Client: The target is the delta subunit of ATP synthase from Myxococcia, possibly just one domain of it. The site is a mostly helical surface with adjoining loops, and the binder is a 72-residue minibinder.

Target sequence: MKSASVRVARRYARAVAQLCEAGNDGALVRATLDAVVAAMQGVPDALPYLANPTVPIADRRQVVTSVLDACNAQGTARNLVLLLLDKGRIAALPTVHREFNALLDLKTGRVEGSVAAAAALGEPALARLQALLGRMVGKQVLLTSSVDPDLIGGLVVRIGNTVYDASVANQLARLRQTLTAA

Starting binder: GDDERRRRLERRREALELIYQLLTAIAERPFRRAIKNADDDGDDSDDAFRELRRQLVRILRIFSRAVKAILR

In silico complex, binder last:
């Protein structure tokens, strides 16, 4: 029962995440669902009431729309909650929320790293490097920079346990240029 | 009959109590923030009170609309 319920919740979460890609509004949807779920879980009788089919749908819908209005819920977040109610799956809302947040964390996760260079990197160069690495790893990359005078014409970047050593590539390129120019 | 009317009133009361509890839970976070900012001397306290007042009026309007819809 629980694993089948989680599977259904994952389908809803994936559909919402796809809509958020098109709209670039995943952060807004997450914040809205955080508030709605927190309210409903903070009132222990709320989800059982909303999931109870013997309660008239008009009454359940009024409860849900009042919460959505108070949370200023609009668009995708509002539509998801109302869809779950109308399909008799409102009890799955907390699970859909958790699965959606997990999907967002995978896509918009941040990684920290460091870069060492022979001379101080300017703010524009650091920003360009962060953007390039972000495209390579599929996450937002935040770098702290340091100066290592022993580096000759290169960069060493560390992101987590992974080291990107551009100084080796630069040394090979310089050696090739030196041999060709001579 | 009278039993059906009593049951309808009981269901309506339950819905309104639940709405009240949910709206109170939603409003509690901005209220605590406004009190904390008022304790921290500064210009931010006036903006926090103005925002709290605006949110409370909005919550009361939502509750009033819910009462009208349920009692209809």
């Amino acid at each position: 029962m629980k694993s089948a319920s989680v599977r259904v919740a994952r389908r809803y979460a994936r559909a919402v995440a796809q809509l958020c890609e098109a709209g670039n509004d995943g952060a807004l949807v997450r914040a809205t669902l955080d508030a709605v779920v927190a309210a409903m879980q903070g009132v222990p009788d709320a989800l059982p009431y909303l999931a109870n089919p013997t309660v008239p749908i008009a009454d359940r819908r009024q409860v849900v729309t009042s919460v959505l209005d108070a949370c200023n819920a609009q668009g995708t977040a509002r539509n998801l909650v109302l869809l779950l109610l109308d399909k008799g799956r409102i009890a799955a809302l907390p699970t859909v929320h958790r699965e959606f947040n997990a999907l967002l964390d995978l896509k918009t996760g941040r990684v920290e790293g460091s870069v060492a260079a022979a001379a101080a990197l300017g703010e524009p160069a650091l920003a360009r490097l962060q953007a390039l690495l972000g495209r390579m790893v599929g996450k937002q990359v935040l770098l702290t920079s340091s100066v290592d005078p022993d580096l000759i014409g290169g960069l060493v970047v560390r992101i987590g346990n992974t080291v990107y050593d551009a100084s080796v590539a630069n040394q090979l390129a310089r050696l090739r240029q030196t041999l060709t120019a001579a | 009959g009278d039993d059906e009317r009593r049951r309808r009133l009981e269901r309506r009361r339950e819905a309104l109590e639940l709405i009240y509890q949910l709206l109170t839970a939603i409003a509690e976070r901005p209220f605590r923030r406004a009190i904390k900012n008022a304790d921290d001397d500064g210009d931010d306290s006036d903006d926090a009170f103005r925002e709290l007042r605006r949110q409370l009026v909005r919550i009361l309007r939502i509750f009033s609309r819910a009462v009208k819809a349920i009692l209809r």

Consultant: The structures and outcomes here come from a structural model, so they are plausible predictions that no measurement has confirmed. The starting binder has no reliable placement on the target. It is our first working design, the best so far, against which a trial is compared.

Client: What does Ala66Glu do in the binder's second helix?

Consultant: It ranks lower. A small side chain becomes larger and acidic, but neither version docks convincingly, so contacts cannot explain the loss. Ala66 stays.

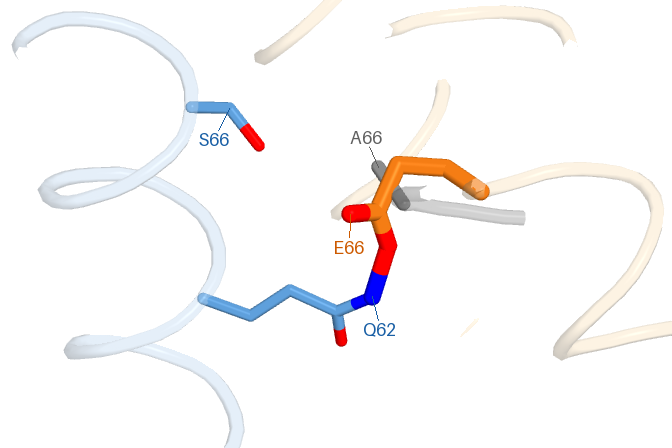
Ala66Glu near target Gln62 and Ser66, with the old side chain gray, the new one orange and target residues blue. Dashes in these pictures mark polar contacts in a single prediction; the discussion ignores those that don't recur across predictions.

Client: And Leu22Val/Leu23Asp, in the first helix?

Consultant: Predicted binding is reduced. One leucine shrinks and the other becomes charged, and the binder still has no settled position. Neither mutation can be blamed separately, and both are dropped.

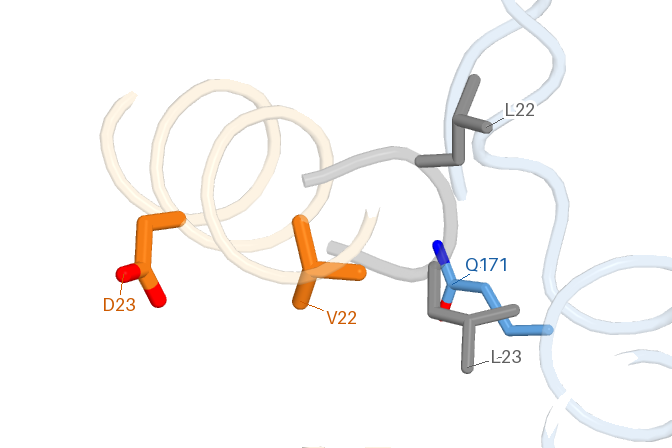
Leu22Val/Leu23Asp with target Gln171, the old binder overlaid on the new pose.

Client: What about Leu22Ser alone?

Consultant: The predicted effect is negative. Serine gives up hydrophobic surface and generally favors helices less than leucine, though there are no dependable contacts to tell whether either matters.

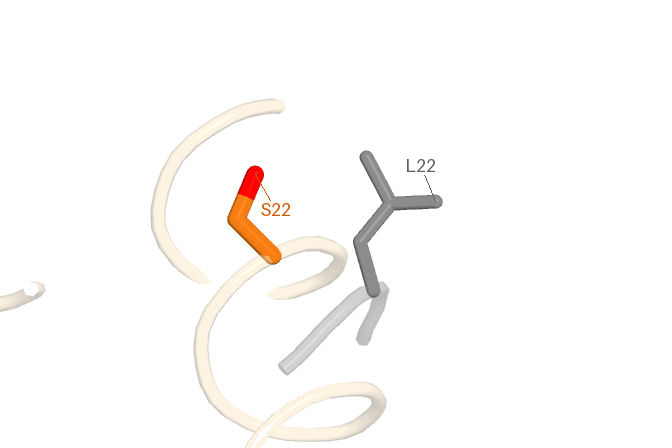
Leu22Ser, with the old binder overlaid on the new pose and no target residue close enough to draw.

Client: Does Leu22Tyr behave differently?

Consultant: It also ranks lower, again without a trustworthy pose. Both a small polar group and a large ring fall short, suggesting a preference for a medium-sized aliphatic side chain. Leu22 stays.

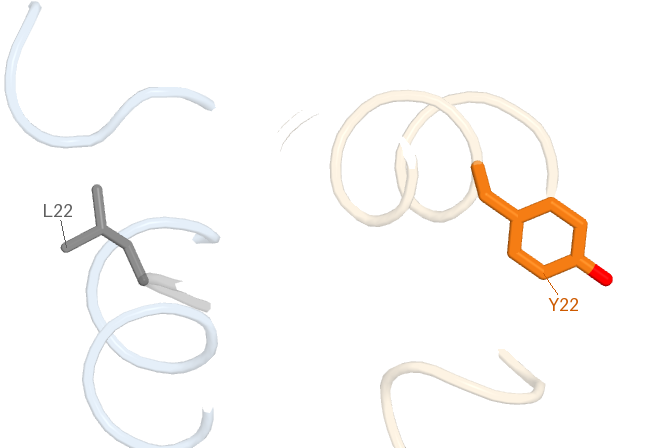
Leu22Tyr, with the old binder superposed on the new pose and no target residue within range.

Client: How does Ser64Ala fare in the second helix?

Consultant: Predicted binding is improved, and this becomes the working design. The binder now adopts a credible pose, yet Ala64 makes no consistent contact with the target. Alanine may stabilize the helix, but that is an inference.

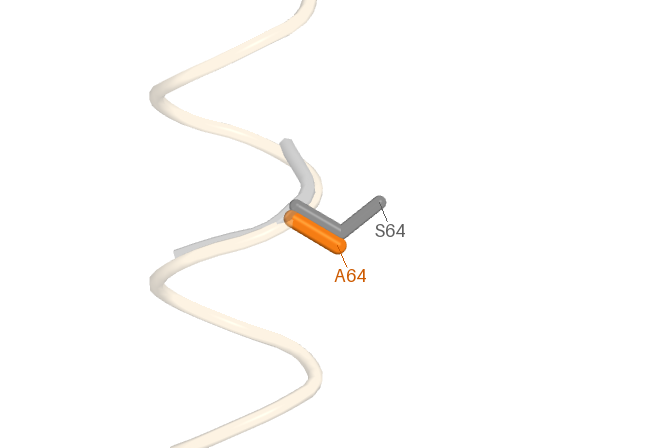
Ser64Ala, with no target residue near enough to show.

Client: What happens with Gln21Phe?

Consultant: Predicted affinity falls sharply, so it is dropped. The glutamine rests against target Val43, whereas with phenylalanine the binder loses its defined placement. A rigid, bulky ring may fit poorly here despite the hydrophobic neighbor.

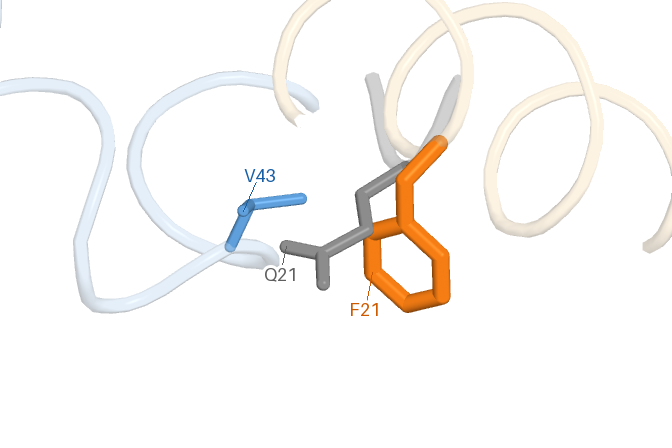
Gln21Phe beside target Val43, the variant overlaid on the earlier pose.

Client: And Gln21Arg?

Consultant: That gives a predicted gain and is carried forward. Arginine keeps the contact with target Val43 and adds a salt bridge to target Asp45, although binder Leu18 stops touching that aspartate. A flexible stem with a positive tip seems suited to a loop offering both a hydrophobic and an acidic side chain.

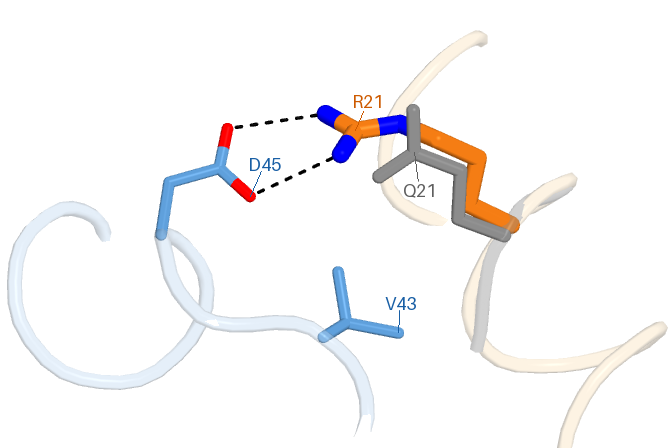
Gln21Arg with target Val43 and Asp45.

Client: What does Ile62Thr do in the second helix?

Consultant: It ranks lower, so Ile62 stays. Isoleucine lies against target Ser66, Asp69 and Ala70, while the smaller, more polar threonine misses Ala70. Binder Ile59 also loses Ala70, and binder Arg58 loses its hydrogen bond to the Asp69 backbone. The hold on this patch probably loosens.

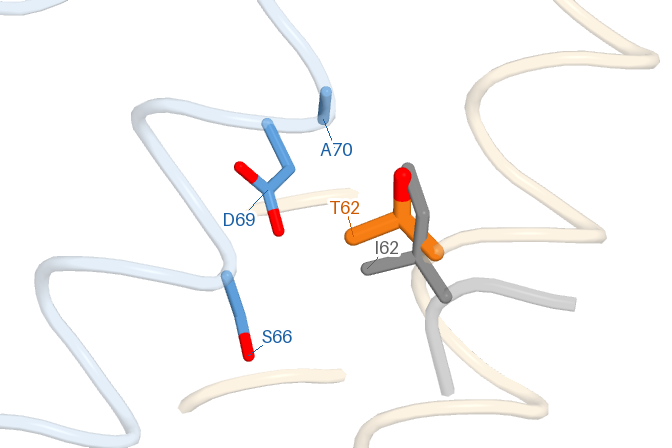
Ile62Thr with target Ser66, Asp69 and Ala70.

Client: How about Leu23Lys?

Consultant: The predicted loss is large, and leucine is retained. Leu23 only grazes target Ser66 and Ala70, yet with lysine no reliable pose remains. Such light contacts hardly explain that much damage. Perhaps the charge is poorly tolerated beside the interface, or disturbs the binder's own packing.

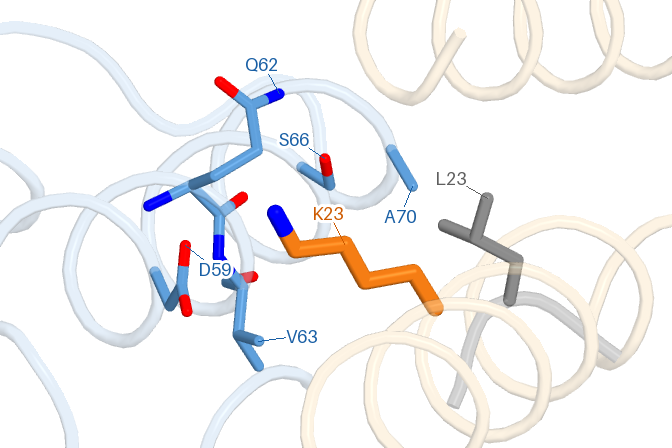
Leu23Lys overlaid on the earlier pose, with target Asp59, Gln62, Val63, Ser66 and Ala70.

Client: What comes of Ala25Lys?

Consultant: Predicted affinity rises, and Lys25 joins the working design. Alanine just brushes target Val43, whereas lysine lies against target Gly42. No salt bridge appears, so the benefit plausibly comes from its longer reach.

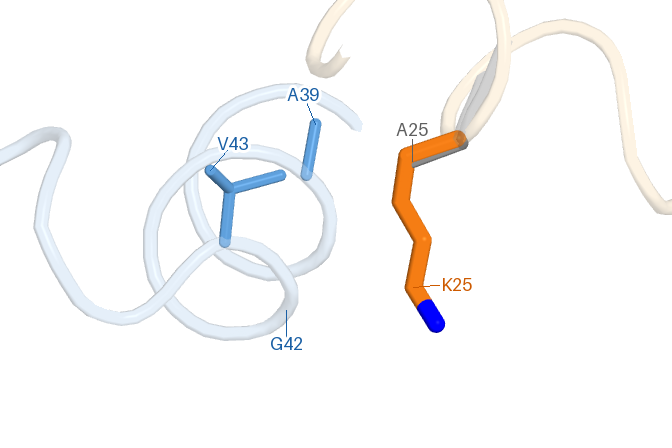
Ala25Lys with target Ala39, Gly42 and Val43.

Client: And Leu18Met/Pro30Phe, both in the first helix?

Consultant: Predicted binding is greatly improved, and both are kept. Met18 preserves leucine's contacts with target Ala46, Tyr49 and Val63 and adds Asp45. Pro30 has no stable target contact, while Phe30 lightly touches Ala70. Elsewhere, binder Ala15, Lys25 and Arg29 gain contacts with target Asp59, Ala39 and Ala35, respectively, and binder Glu14 leaves target Tyr49.

Flexible methionine may fit more snugly, and removing proline may regularize the helix. Because they arrive together, neither gets the credit alone.

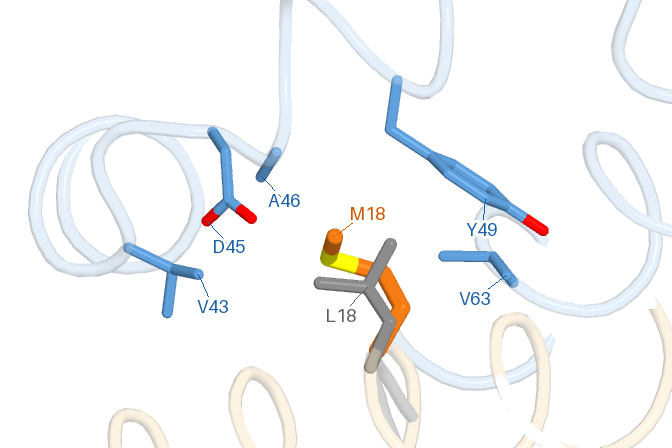
Leu18Met with target Val43, Asp45, Ala46, Tyr49 and Val63.

Client: What is the effect of Arg29Tyr?

Consultant: It is a predicted loss, so Arg29 stays. Arginine meets target Ala35, and tyrosine reaches Asp34 and Ala38 as well. However, the binder shifts, and its Arg58 no longer packs against target Ala70. Broader local contact may come at the expense of the overall fit.

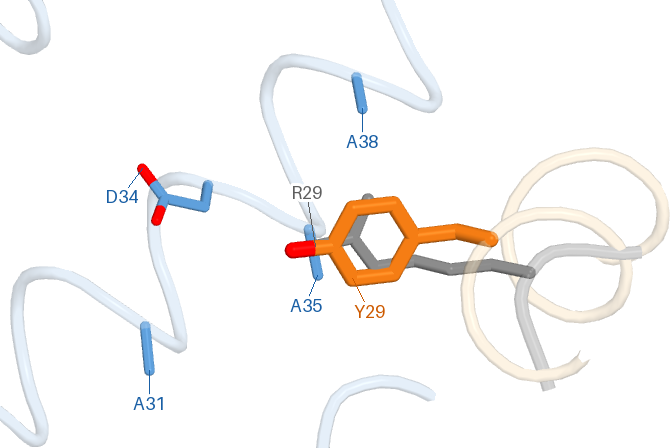
Arg29Tyr with target Ala31, Asp34, Ala35 and Ala38.

Client: How does Ile62Thr fare in the current working design?

Consultant: Predicted binding is essentially unchanged, and the mutation is not adopted. Threonine again keeps target Ser66 and Asp69 but loses Ala70, and binder Arg58 again loses its bond to the Asp69 backbone. This time Arg58 gains packing against target Asn72, and binder Arg65 forms a salt bridge with Asp69. These may compensate, which would explain why one mutation fares differently in two backgrounds.

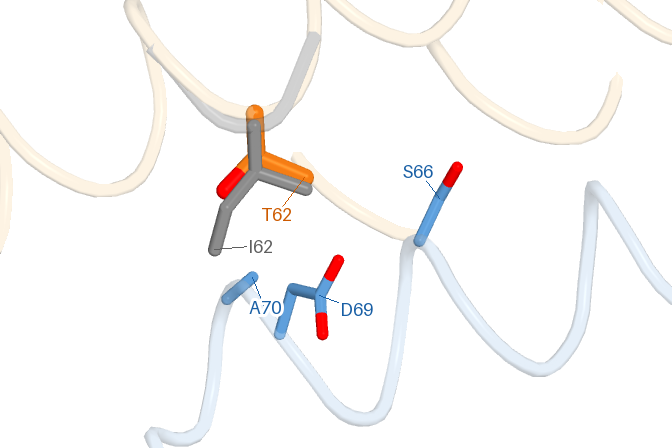
Ile62Thr with target Ser66, Asp69 and Ala70, the old binder overlaid on the new pose.

Client: What about Ile26Gln?

Consultant: It ranks far lower and is discarded. Isoleucine nestles against target Ala39, Val67, Ala70 and Cys71, while the glutamine variant has no dependable placement. This largely nonpolar patch probably offers a buried amide too few hydrogen-bond partners.

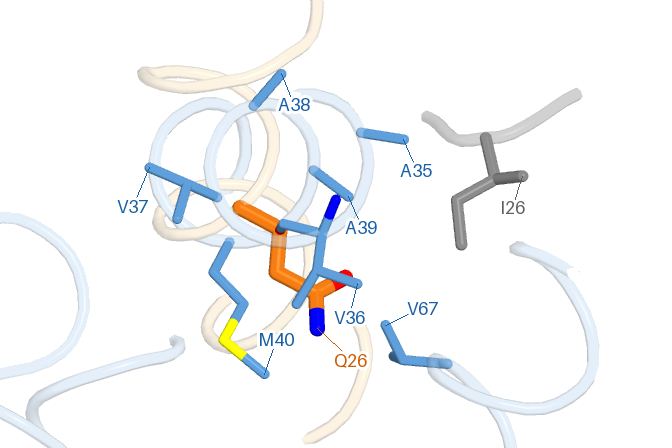
Ile26Gln overlaid on the earlier pose, with target residues including Ala35, Ala39, Met40 and Val67.

Client: And Arg21Lys/Leu23Tyr?

Consultant: The predicted effect is strongly negative, so neither is kept. Lysine preserves arginine's contact with target Val43 and its salt bridge to Asp45. Leu23 skims target Ser66, Val67 and Ala70, whereas tyrosine presses on Ser66 and Ala70 and hydrogen-bonds to the Ser66 backbone. Meanwhile, binder Ala15 and Ile19 lose target Asp59 and Gln62, respectively. The ring may lever the helix away, but this trial does not separate the two mutations.

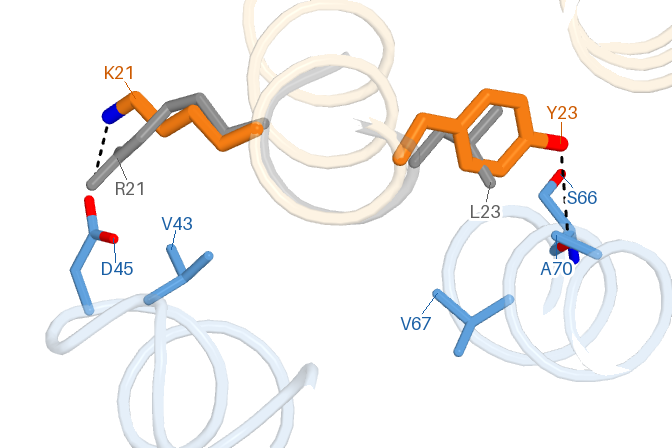
Arg21Lys/Leu23Tyr with target Val43, Asp45, Ser66, Val67 and Ala70.

Client: Which design is best overall?

Consultant: The one carrying Leu18Met/Gln21Arg/Ala25Lys/Pro30Phe/Ser64Ala. It ranks far higher than the start and has a confidently predicted interface.

Final binder: GDDERRRRLERRREALEMIYRLLTKIAERFFRRAIKNADDDGDDSDDAFRELRRQLVRILRIFARAVKAILR

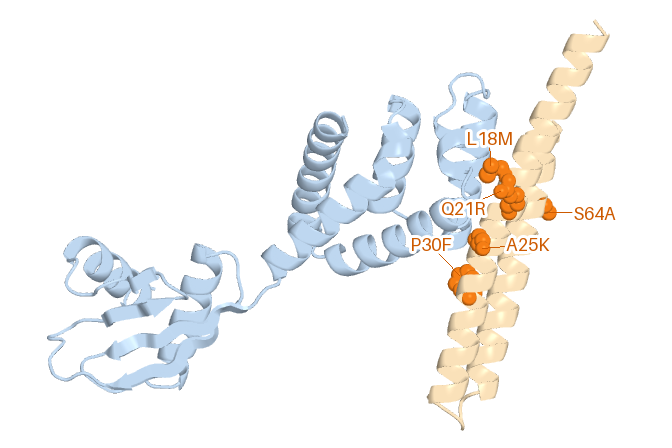
The final complex, with the target pale blue, the binder pale orange and side chains that differ from the start as orange spheres.

Client: So what does this target want from a binder?

Consultant: The predictions favor a first helix with a hydrophobic, nonaromatic center. Binder Met18 covers target Ala46, Tyr49 and Val63, and binder Ile19 meets target Gln62, Val63 and Ser66. Binder Leu22 sits among target Ala39, Met40, Val43, Ala46 and Val67, while binder Ile26 extends that packing to target Ala70 and Cys71.

Along the edge, they favor long, basic side chains: binder Arg21 pairs with target Asp45, Lys25 reaches target Ala39 and Gly42, and Arg29 meets target Ala35. From the second helix, Ile62 supplies hydrophobic packing, and Arg58 hydrogen-bonds to target Asn72 and the backbone of Asp69 and Ala70. Binder Ala64 appears to help indirectly, while Met18 and Phe30 are supported only as a pair.

The predictions argue against glutamine at binder position 26, serine or tyrosine at 22, phenylalanine at 21 and tyrosine at 29. They also favor leaving Leu23 alone: it makes little contact, yet every variant that replaces it ranks lower.